Target, an HTH arsR-type domain-containing protein from bacteria: MEQQALQFKALGDLTRLRLAALLAVNGETCVCHLARALGEPDYKISRHLTVLRSAGLVEARRQGTWMHYRLSSAQSDFDQRLREFLREALEGLPVVREDLERMLAKCCEVK

Starting binder, a nanobody (VHH): EVQLVESGGGLVQPGGSLRLSCAASGSLDGNNGMAWYRQAPGKGRELVAGIFGGHLTIYADSVKGRFTISRDNAKNTLYLQMNSLRPEDTAVYYCAFVVFSAPGAGFERYWGQGTLVTVSS

Predicted structure:
Amino acid sequence: MEQQALQFKALGDLTRLRLAALLAVNGETCVCHLARALGEPDYKISRHLTVLRSAGLVEARRQGTWMHYRLSSAQSDFDQRLREFLREALEGLPVVREDLERMLAKCCEVK
Amino acid sequence: EVQLVESGGGLVQPGGSLRLSCAASGSLDGNNGMAWYRQAPGKGRELVAGIFGGHLTIYADSVKGRFTISRDNAKNTLYLQMNSLRPEDTAVYYCAFVVFSAPGAGFERYWGQGTLVTVSS
């Protein structure tokens, strides 16, 4: 129960909920794209992702100077249900759809 | 190494319909999305529609209710059904494969060559 309580505390923040939703919908995503989607600086997004990581909700992968995040693999029925809930319950919310649209629009910029 | 080939463009009268296809081949590590963009003469490239997780769709306001994006995962093919076409829909339409697990410094997106759609009477 202690880890589950930490996970709910970590998700009890608007920014971290949006990040969790984007990761549930998109899968593994670079910090730069998450920052573009939310319209926030990379360092702020990285700090929130560190809180999610400490709670065991996300994992990080380093690629050179870039960091990529994904939802942690499910290790229990609780983990599986939580990840399904994050995707299914949040993907339809206007703020999440707006985040996804910004991500796609910003990603097509060329020099 | 993803290759994208668009097809289905052409000349059509206002009010007509076209269906664009984008065949994707190859593979990439990480999760991805697919989208249609368009570029009208003298304008920048703009998002038309996107699809996430094989089912979650988003549309630009200018095409809502007229265009439908879909993906056949078994054929790895992206479609854009365009109905009630207007002259302002005239553009080169590009399929894009977006790799969300790639860095944003120009490594995250693959483009097709484009297919021209002309809406004229």

Residues are numbered sequentially along each chain, not by an antibody scheme. All structures and effects on binding described here come from computer prediction, not from experiment.

The site on the target includes a helical stretch bearing Arg97, Leu100, Glu101, Met103 and Leu104, with Glu91 nearby, and a segment from Val25 to His33 that contains a loop. Trp66 and His68 lie in a neighbouring strand. The starting binder meets the helical stretch with CDR2, CDR3 and framework residues, and CDR3 also forms backbone hydrogen bonds with the target loop.

## Mutant 1

What happens when N31Y, T57V and S101M replace a small polar residue in each CDR?

Predicted binding is far weaker than for the starting design, which stays the running best. Originally, binder Asn31 rests against target Asn26 and Gly27, while the backbone at Thr57 bonds to target Arg97 and that at Ser101 to target Glu28 and His68. The mutant cannot be placed reliably, so no single mutation can be blamed.

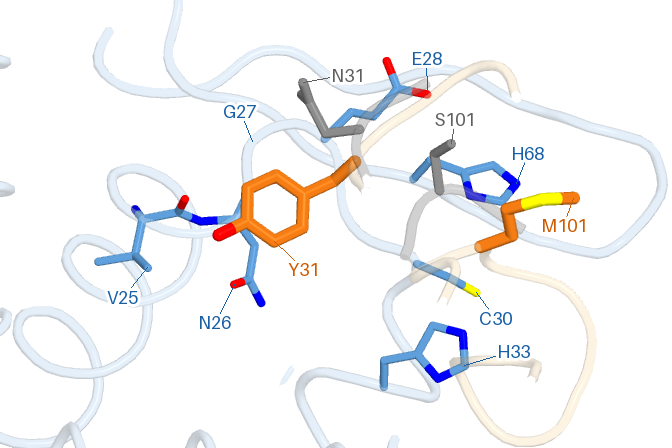
S101M and N31Y laid onto the earlier pose near target Asn26, Glu28 and His68, with old side chains gray, new ones orange and target residues blue. Only one of the repeated predictions is pictured each time, with dashes for its possible hydrogen bonds; some don't hold up in repeat predictions, and the text doesn't count them.

## Mutant 2

How does N31Y fare alongside F100N and P103V in CDR3?

This is a much poorer predicted binder, with no dependable pose. In the running best, binder Phe100 lies against target Asn26, Thr29, Met103 and Leu104, and Pro103 against target Trp66. A small, polar asparagine probably cannot replace the phenyl ring, though the other mutations may contribute.

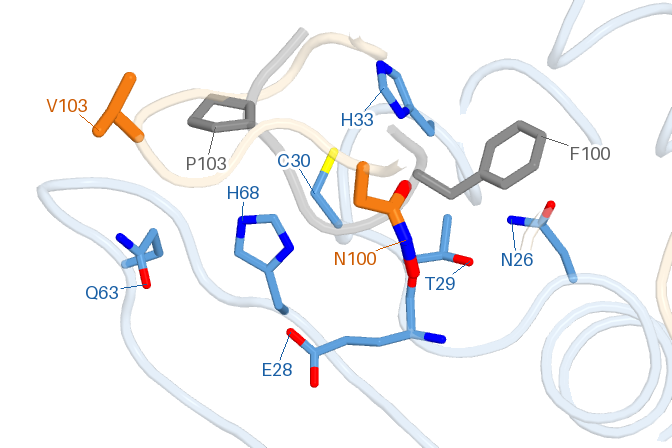
F100N and P103V with target Asn26, Thr29, His33 and Gln63.

## Mutant 3

What do S101N and F107P do in CDR3?

They make a better predicted binder, and both are carried forward. Binder Asn101 keeps serine's contact with target Glu28 and its backbone bond to target His68, but loses the backbone pairing with Glu28. Binder Phe107 had no steady partner, whereas proline grazes target His33, Met103 and Leu104. Binder Ile58 loses target Leu104. These contacts do not explain the gain; proline may help by stiffening the loop.

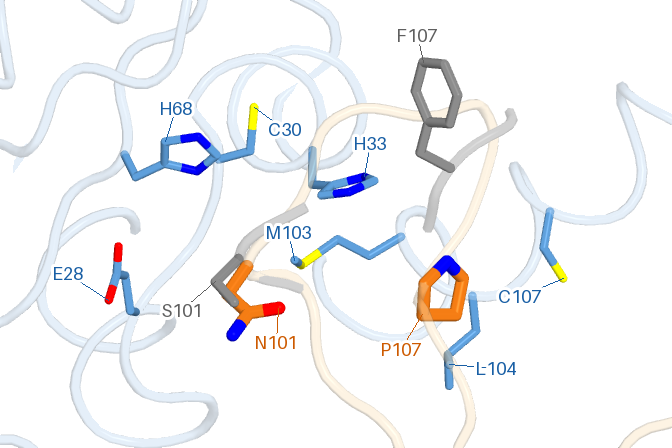
S101N and F107P with target Glu28, His33, His68 and Met103.

## Mutant 4

Does N31I alone, in CDR1, change anything?

Predicted binding is weaker, and the mutation is dropped. In the running best, binder Asn31 only brushes target Val25, and isoleucine finds no lasting contact. A hydrophobic side chain with nothing to bury against may suit this edge of the interface less than a polar one.

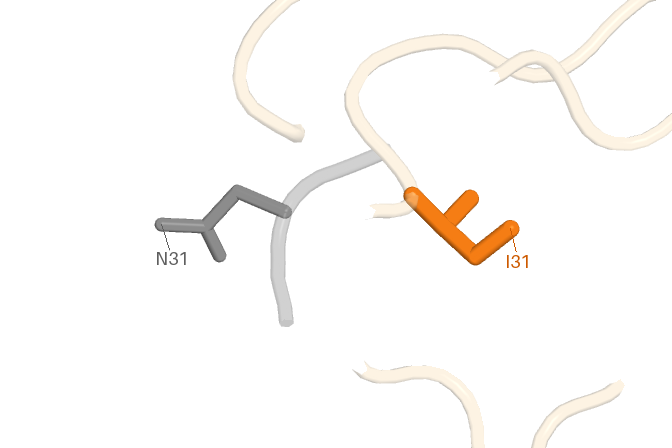
N31I, with the old binder laid onto the new pose and no target residue near enough to draw.

## Mutant 5

What follows from T57Q and I58K, neighbours in CDR2?

The mutant is a far poorer predicted binder. Binder position 57 loses its backbone bond to target Arg97, and Lys58 meets target Leu104 instead of Leu100 and Glu101. The pose shifts: framework contacts grow near the target's C-terminus, while binder Phe52, Leu56 and Phe100 each lose a partner. Placing a charge among the target's leucines is one plausible cause.

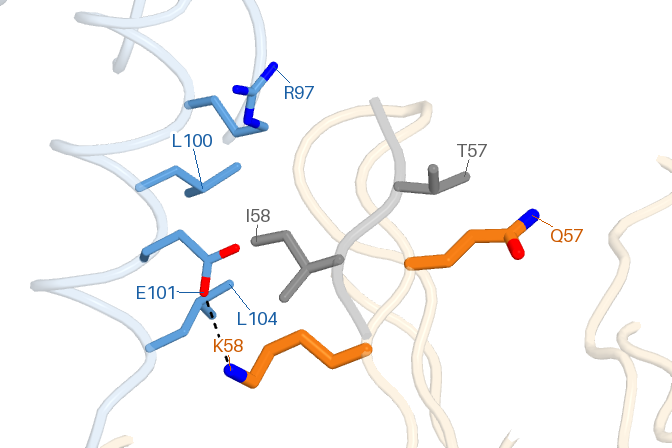
I58K and T57Q with target Arg97, Leu100, Glu101 and Leu104.

## Mutant 6

What if glycines gain side chains through G53N and G54I in CDR2 and G106S in CDR3?

Predicted binding weakens. Binder position 53 remains only lightly engaged, and Ile54 lacks the backbone bond that glycine made to target Glu91. Ser106 trades a faint touch on target His33 for contact with target Lys106, while binder Phe100 loses target Leu104. CDR2 may need glycine's flexibility here, but the mutations are not separated.

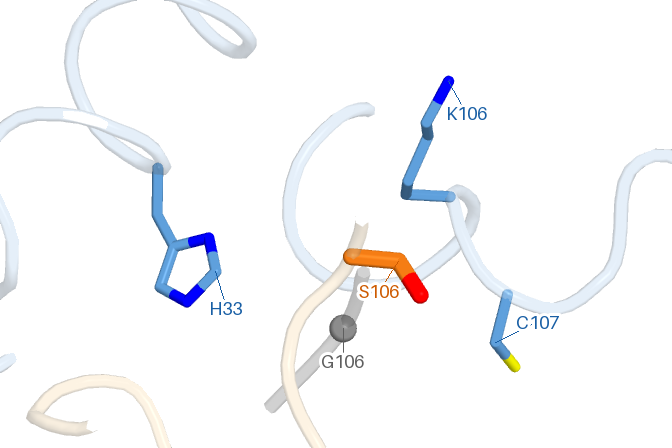
G106S with target His33, Lys106 and Cys107.

## Mutant 7

How do N31S, F100W and G106D act together?

Predicted binding is about the same, so the running best stays. Binder Ser31 now bonds to the backbone of target Glu28, and Asp106 forms a salt bridge with target Arg36. Trp100 keeps most of phenylalanine's contacts and adds a hydrogen bond to target Asn26, but loses target Leu100. The new polar bonds may only repay the cost of shedding water.

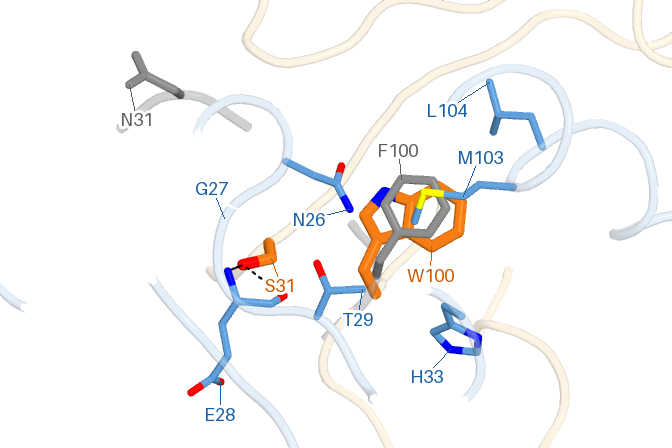
F100W and N31S with target Asn26, Glu28, Met103 and Leu104.

## Mutant 8

What comes of making CDR3 more polar with F100Y, P103S and G104D?

The result is a poorer predicted binder, in a shifted pose. Binder Tyr100 keeps the backbone pairing with target Cys30 but leaves target Leu100, Met103 and Leu104. Ser103 only skims target Trp66, and Asp104 bonds to target Thr65 and Trp66, where glycine's backbone bonded to target Arg36. The lost hydrophobic packing probably outweighs the new bonds.

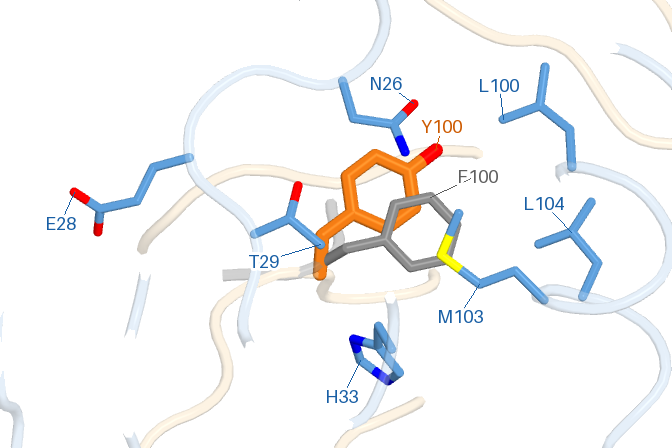
F100Y with target Asn26, Thr29, Leu100, Met103 and Leu104.

## Mutant 9

What is the effect of L56K in CDR2 with R109N in CDR3?

Predicted binding is much weaker. Binder Leu56 lay against target Glu91, Arg97 and Leu100; lysine keeps only Glu91 and adds target Val25. Binder Thr57 loses its bond to Arg97, and binder Lys64 comes close to that same positive residue. Asn109 gains a bond to the backbone of target Cys107, apparently too little to offset the disturbance around CDR2.

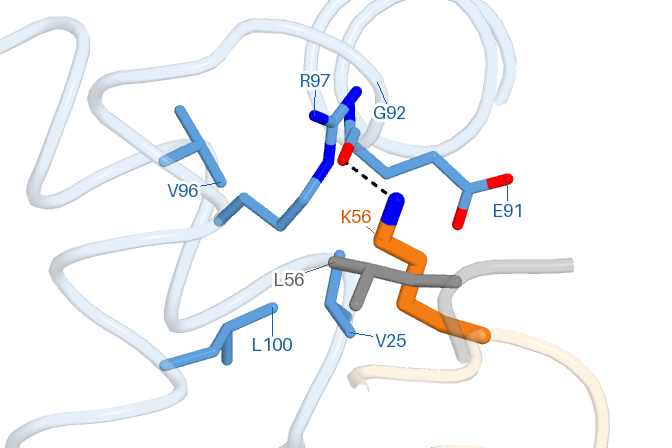
L56K with target Val25, Glu91, Arg97 and Leu100.

## Mutant 10

How does G54Y fare with P107F, which restores the starting residue?

This is a far poorer predicted binder, and its placement is uncertain. In the running best, binder Gly54 bonds through its backbone to target Glu91, and Pro107 lightly touches target His33, Met103 and Leu104. Replacing either glycine or proline with a bulky aromatic residue could alter the shape of its loop.

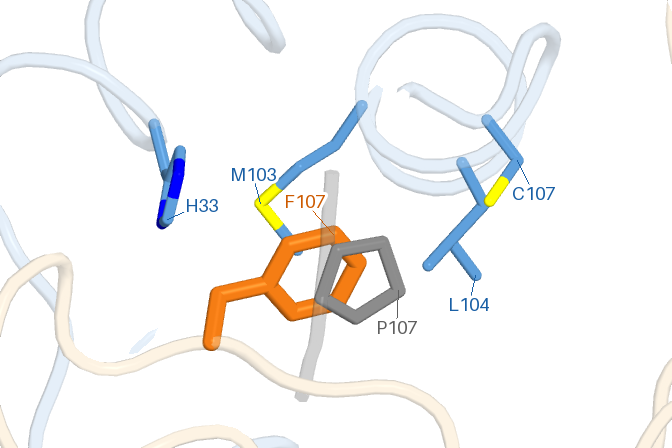
P107F with target His33, Met103, Leu104 and Cys107.

## Mutant 11

What does F52Y in CDR2 do when joined by N101L and P103T?

Predicted binding is essentially unchanged, and none is kept. Binder Tyr52 retains target Leu100 and Leu104, adds Val25, Asn26 and Met103, and bonds to the backbone of Leu100. However, binder Leu101 loses the backbone bond to target His68, and Thr103 gives up target Cys30 and Trp66. Gains and losses may cancel.

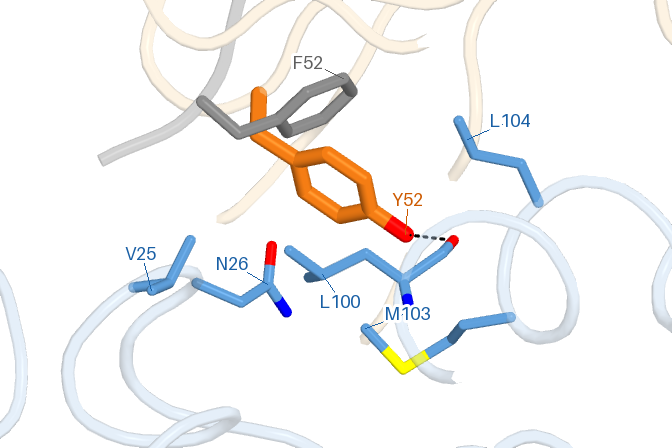
F52Y with target Val25, Asn26, Leu100, Met103 and Leu104.

## Mutant 12

What does P103L do by itself?

It makes predicted binding far weaker. Binder Pro103 sits against target Cys30 and Trp66, and leucine keeps only Trp66. That small change hardly explains so large a drop, which suggests that proline also matters for holding the CDR3 backbone in shape.

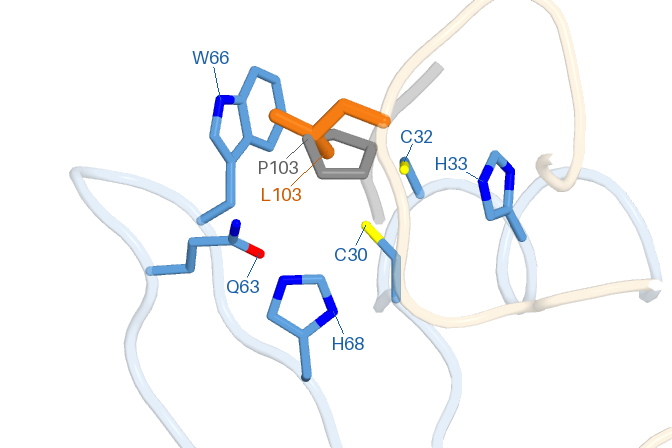
P103L with target Cys30, Gln63 and Trp66.

## Mutant 13

How does the binder respond to G53E, I58V and F100Y?

It becomes a much poorer predicted binder. Binder Glu53 stays at the fringe, Val58 loses target Leu100, and Pro103 loses target Trp66. Tyr100 keeps target Asn26 and Met103 but leaves Thr29, His33, Leu100 and Leu104. Both mutants with Tyr100 lose packing there, so its hydroxyl may fit badly, although neither tests it alone.

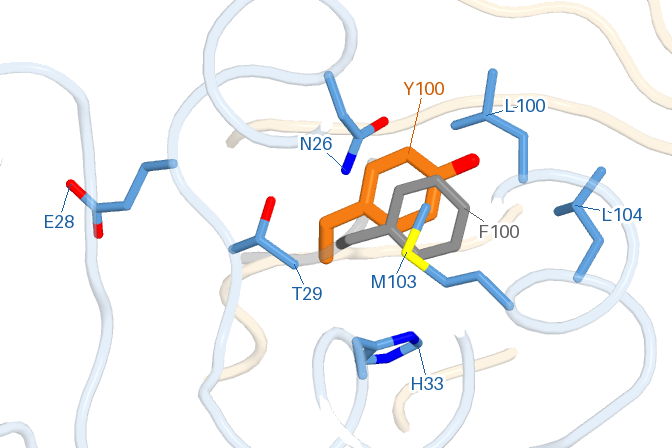
F100Y with target Asn26, His33, Leu100, Met103 and Leu104.

## Mutant 14

What happens with F52M in CDR2 plus V98R and P103L in CDR3?

Predicted binding is far weaker, and no trustworthy pose emerges. P103L, already costly alone, could account for this. Binder Phe52 and Val98 both lie by target Leu104 in the running best, and a long, charged arginine may also be a poor match for that surface.

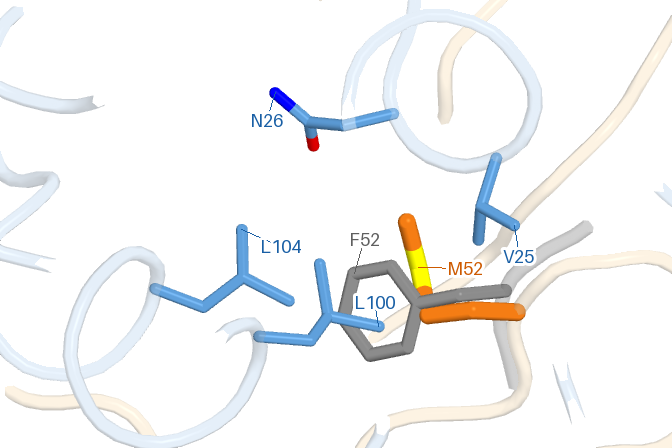
F52M with target Val25, Asn26, Leu100 and Leu104.

## Mutant 15

What is the effect of the single mutation P107I?

The mutant is a much poorer predicted binder. Isoleucine presses on target His33 and Met103 more fully than proline did, yet binder Pro103 loses target Trp66. Proline's value at position 107 therefore seems to lie in shaping CDR3 more than in touching the target.

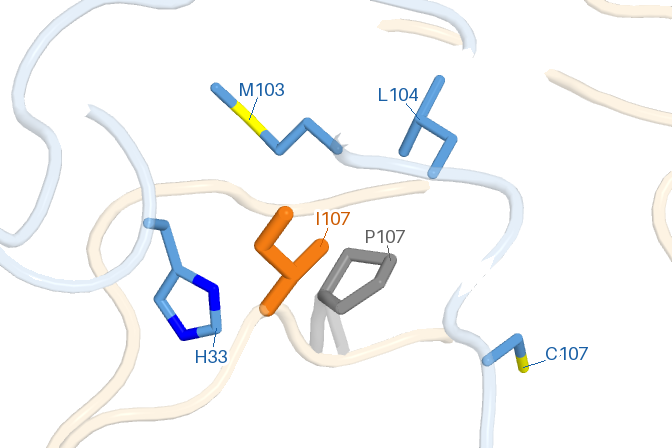
P107I with target His33, Met103, Leu104 and Cys107.

## Mutant 16

How does F52M behave on its own?

Predicted binding is about level, and the running best stands. Binder Met52 keeps target Leu100 and Leu104 and adds Asn26, while binder Ile58 gains Leu104 and Phe100 loses it. A flexible hydrophobic chain can apparently stand in for the ring, which points to the other mutations as the trouble in mutant 14.

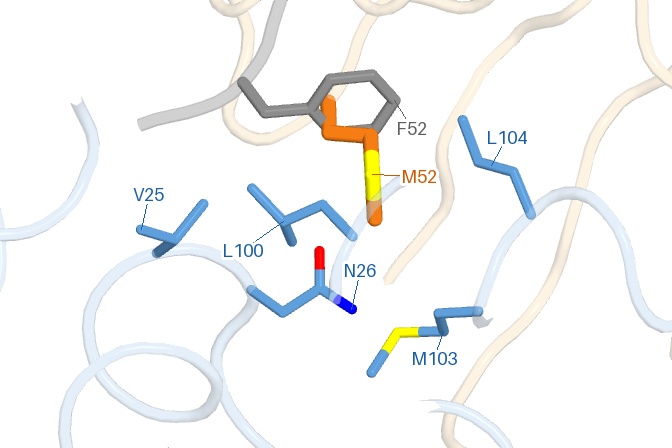
F52M with target Asn26, Leu100, Met103 and Leu104.

## Mutant 17

What results from combining F52Y, I58V and G106E?

Predicted binding is stronger, and all three enter the running best. Binder Tyr52 keeps phenylalanine's contacts, reaches target Val25 and Asn26, and bonds to the backbone of target Leu100. Val58 holds target Leu100 and Glu101 as isoleucine did. Glu106, where glycine only grazed target His33, bonds to the backbone of target Cys107. Binder Tyr37 and Arg45 also gain target Lys106, and Asn101 bonds to target Glu28. Tyrosine plausibly adds a polar anchor without sacrificing packing, but the credit belongs to the set.

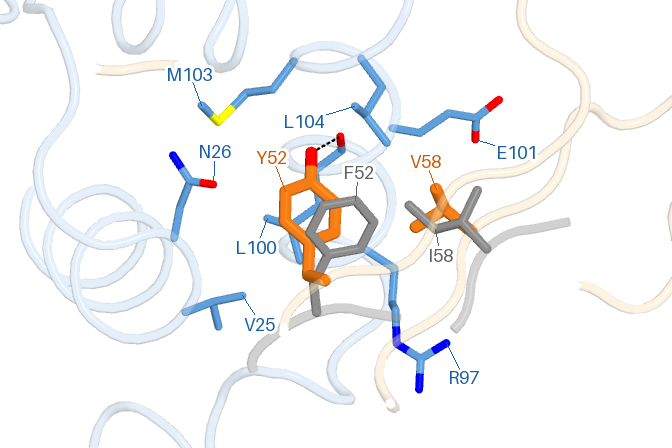
F52Y and I58V with target Val25, Asn26, Leu100, Glu101 and Leu104.

## Mutant 18

What does shortening a CDR2 side chain with L56V do?

It gives a better predicted binder, which becomes the running best. Valine keeps target Val25 and Glu91 but releases Arg97 and Leu100. Binder Val58 picks up Arg97, and Glu106 lets go of target Cys107. The contacts offer no clear explanation; the smaller side chain may let CDR2 settle more comfortably.

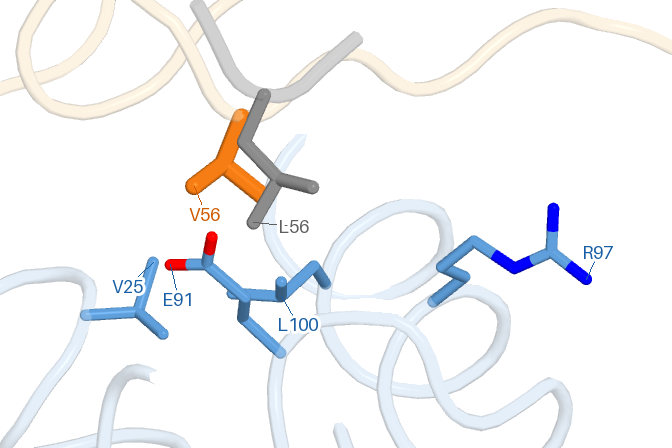
L56V with target Val25, Glu91, Arg97 and Leu100.

## Mutant 19

What if P103S and P107S turn both CDR3 prolines into serine?

Predicted binding is far weaker, with no reliable pose, and neither mutation is kept. In the running best, binder Pro103 rests on target Gln63 and Trp66, and Pro107 on target His33. Serines probably remove both that packing and the loop's stiffness.

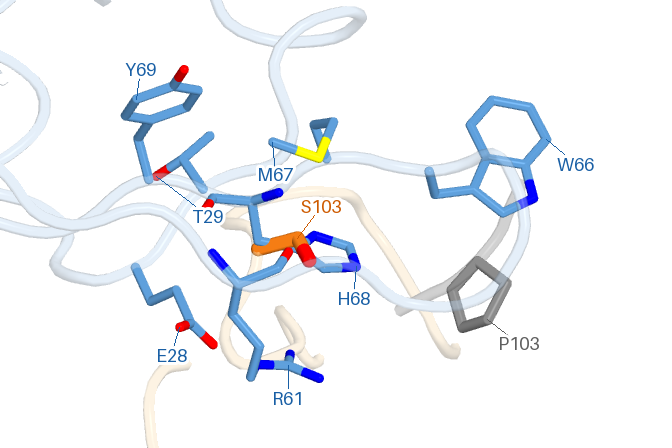
P103S laid onto the earlier pose, with target Arg61, Trp66 and His68.

## The overall best

Mutant 18 is the overall best, a far better predicted binder than the start, with a confidently modelled interface. It carries F52Y, L56V, I58V, S101N, G106E and F107P.

Its sequence: EVQLVESGGGLVQPGGSLRLSCAASGSLDGNNGMAWYRQAPGKGRELVAGIYGGHVTVYADSVKGRFTISRDNAKNTLYLQMNSLRPEDTAVYYCAFVVFNAPGAEPERYWGQGTLVTVSS

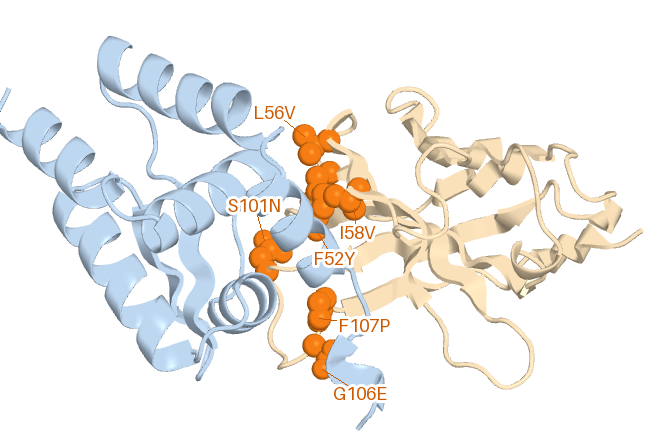
The whole final complex, with the target pale blue, the binder pale orange and side chains that differ from the start as orange spheres.

## What this target wants

The predictions favor hydrophobic cover for target Leu100, Met103 and Leu104, supplied by binder Tyr52 and Phe100 with help from Ala35, Leu47, Val58 and Val98. Position 52 accepts phenylalanine, methionine or tyrosine, the last adding a hydrogen bond to the target backbone. Position 100, whose backbone pairs with target Cys30, suits phenylalanine and appears to tolerate tryptophan. At position 56, valine is favored over leucine.

In CDR3, the predictions favor proline at 103 and 107. The single replacement tested at each is very costly, although Thr103 is tolerated in one combination. Polar contacts surround the core in the best design: binder His55 with target Glu91, Asn101 with target Glu28, and Glu106 in a salt bridge with target Arg36. Extra polar bonds do not by themselves guarantee stronger predicted binding.

The clearest things to avoid in the binder are Leu103, Ile107 and, less severely, Ile31. The predictions also disfavor positive charges at 56, 58 or 98, tyrosine or asparagine at 100, and replacements for Gly53 or Gly54, though that evidence comes only from combined mutations.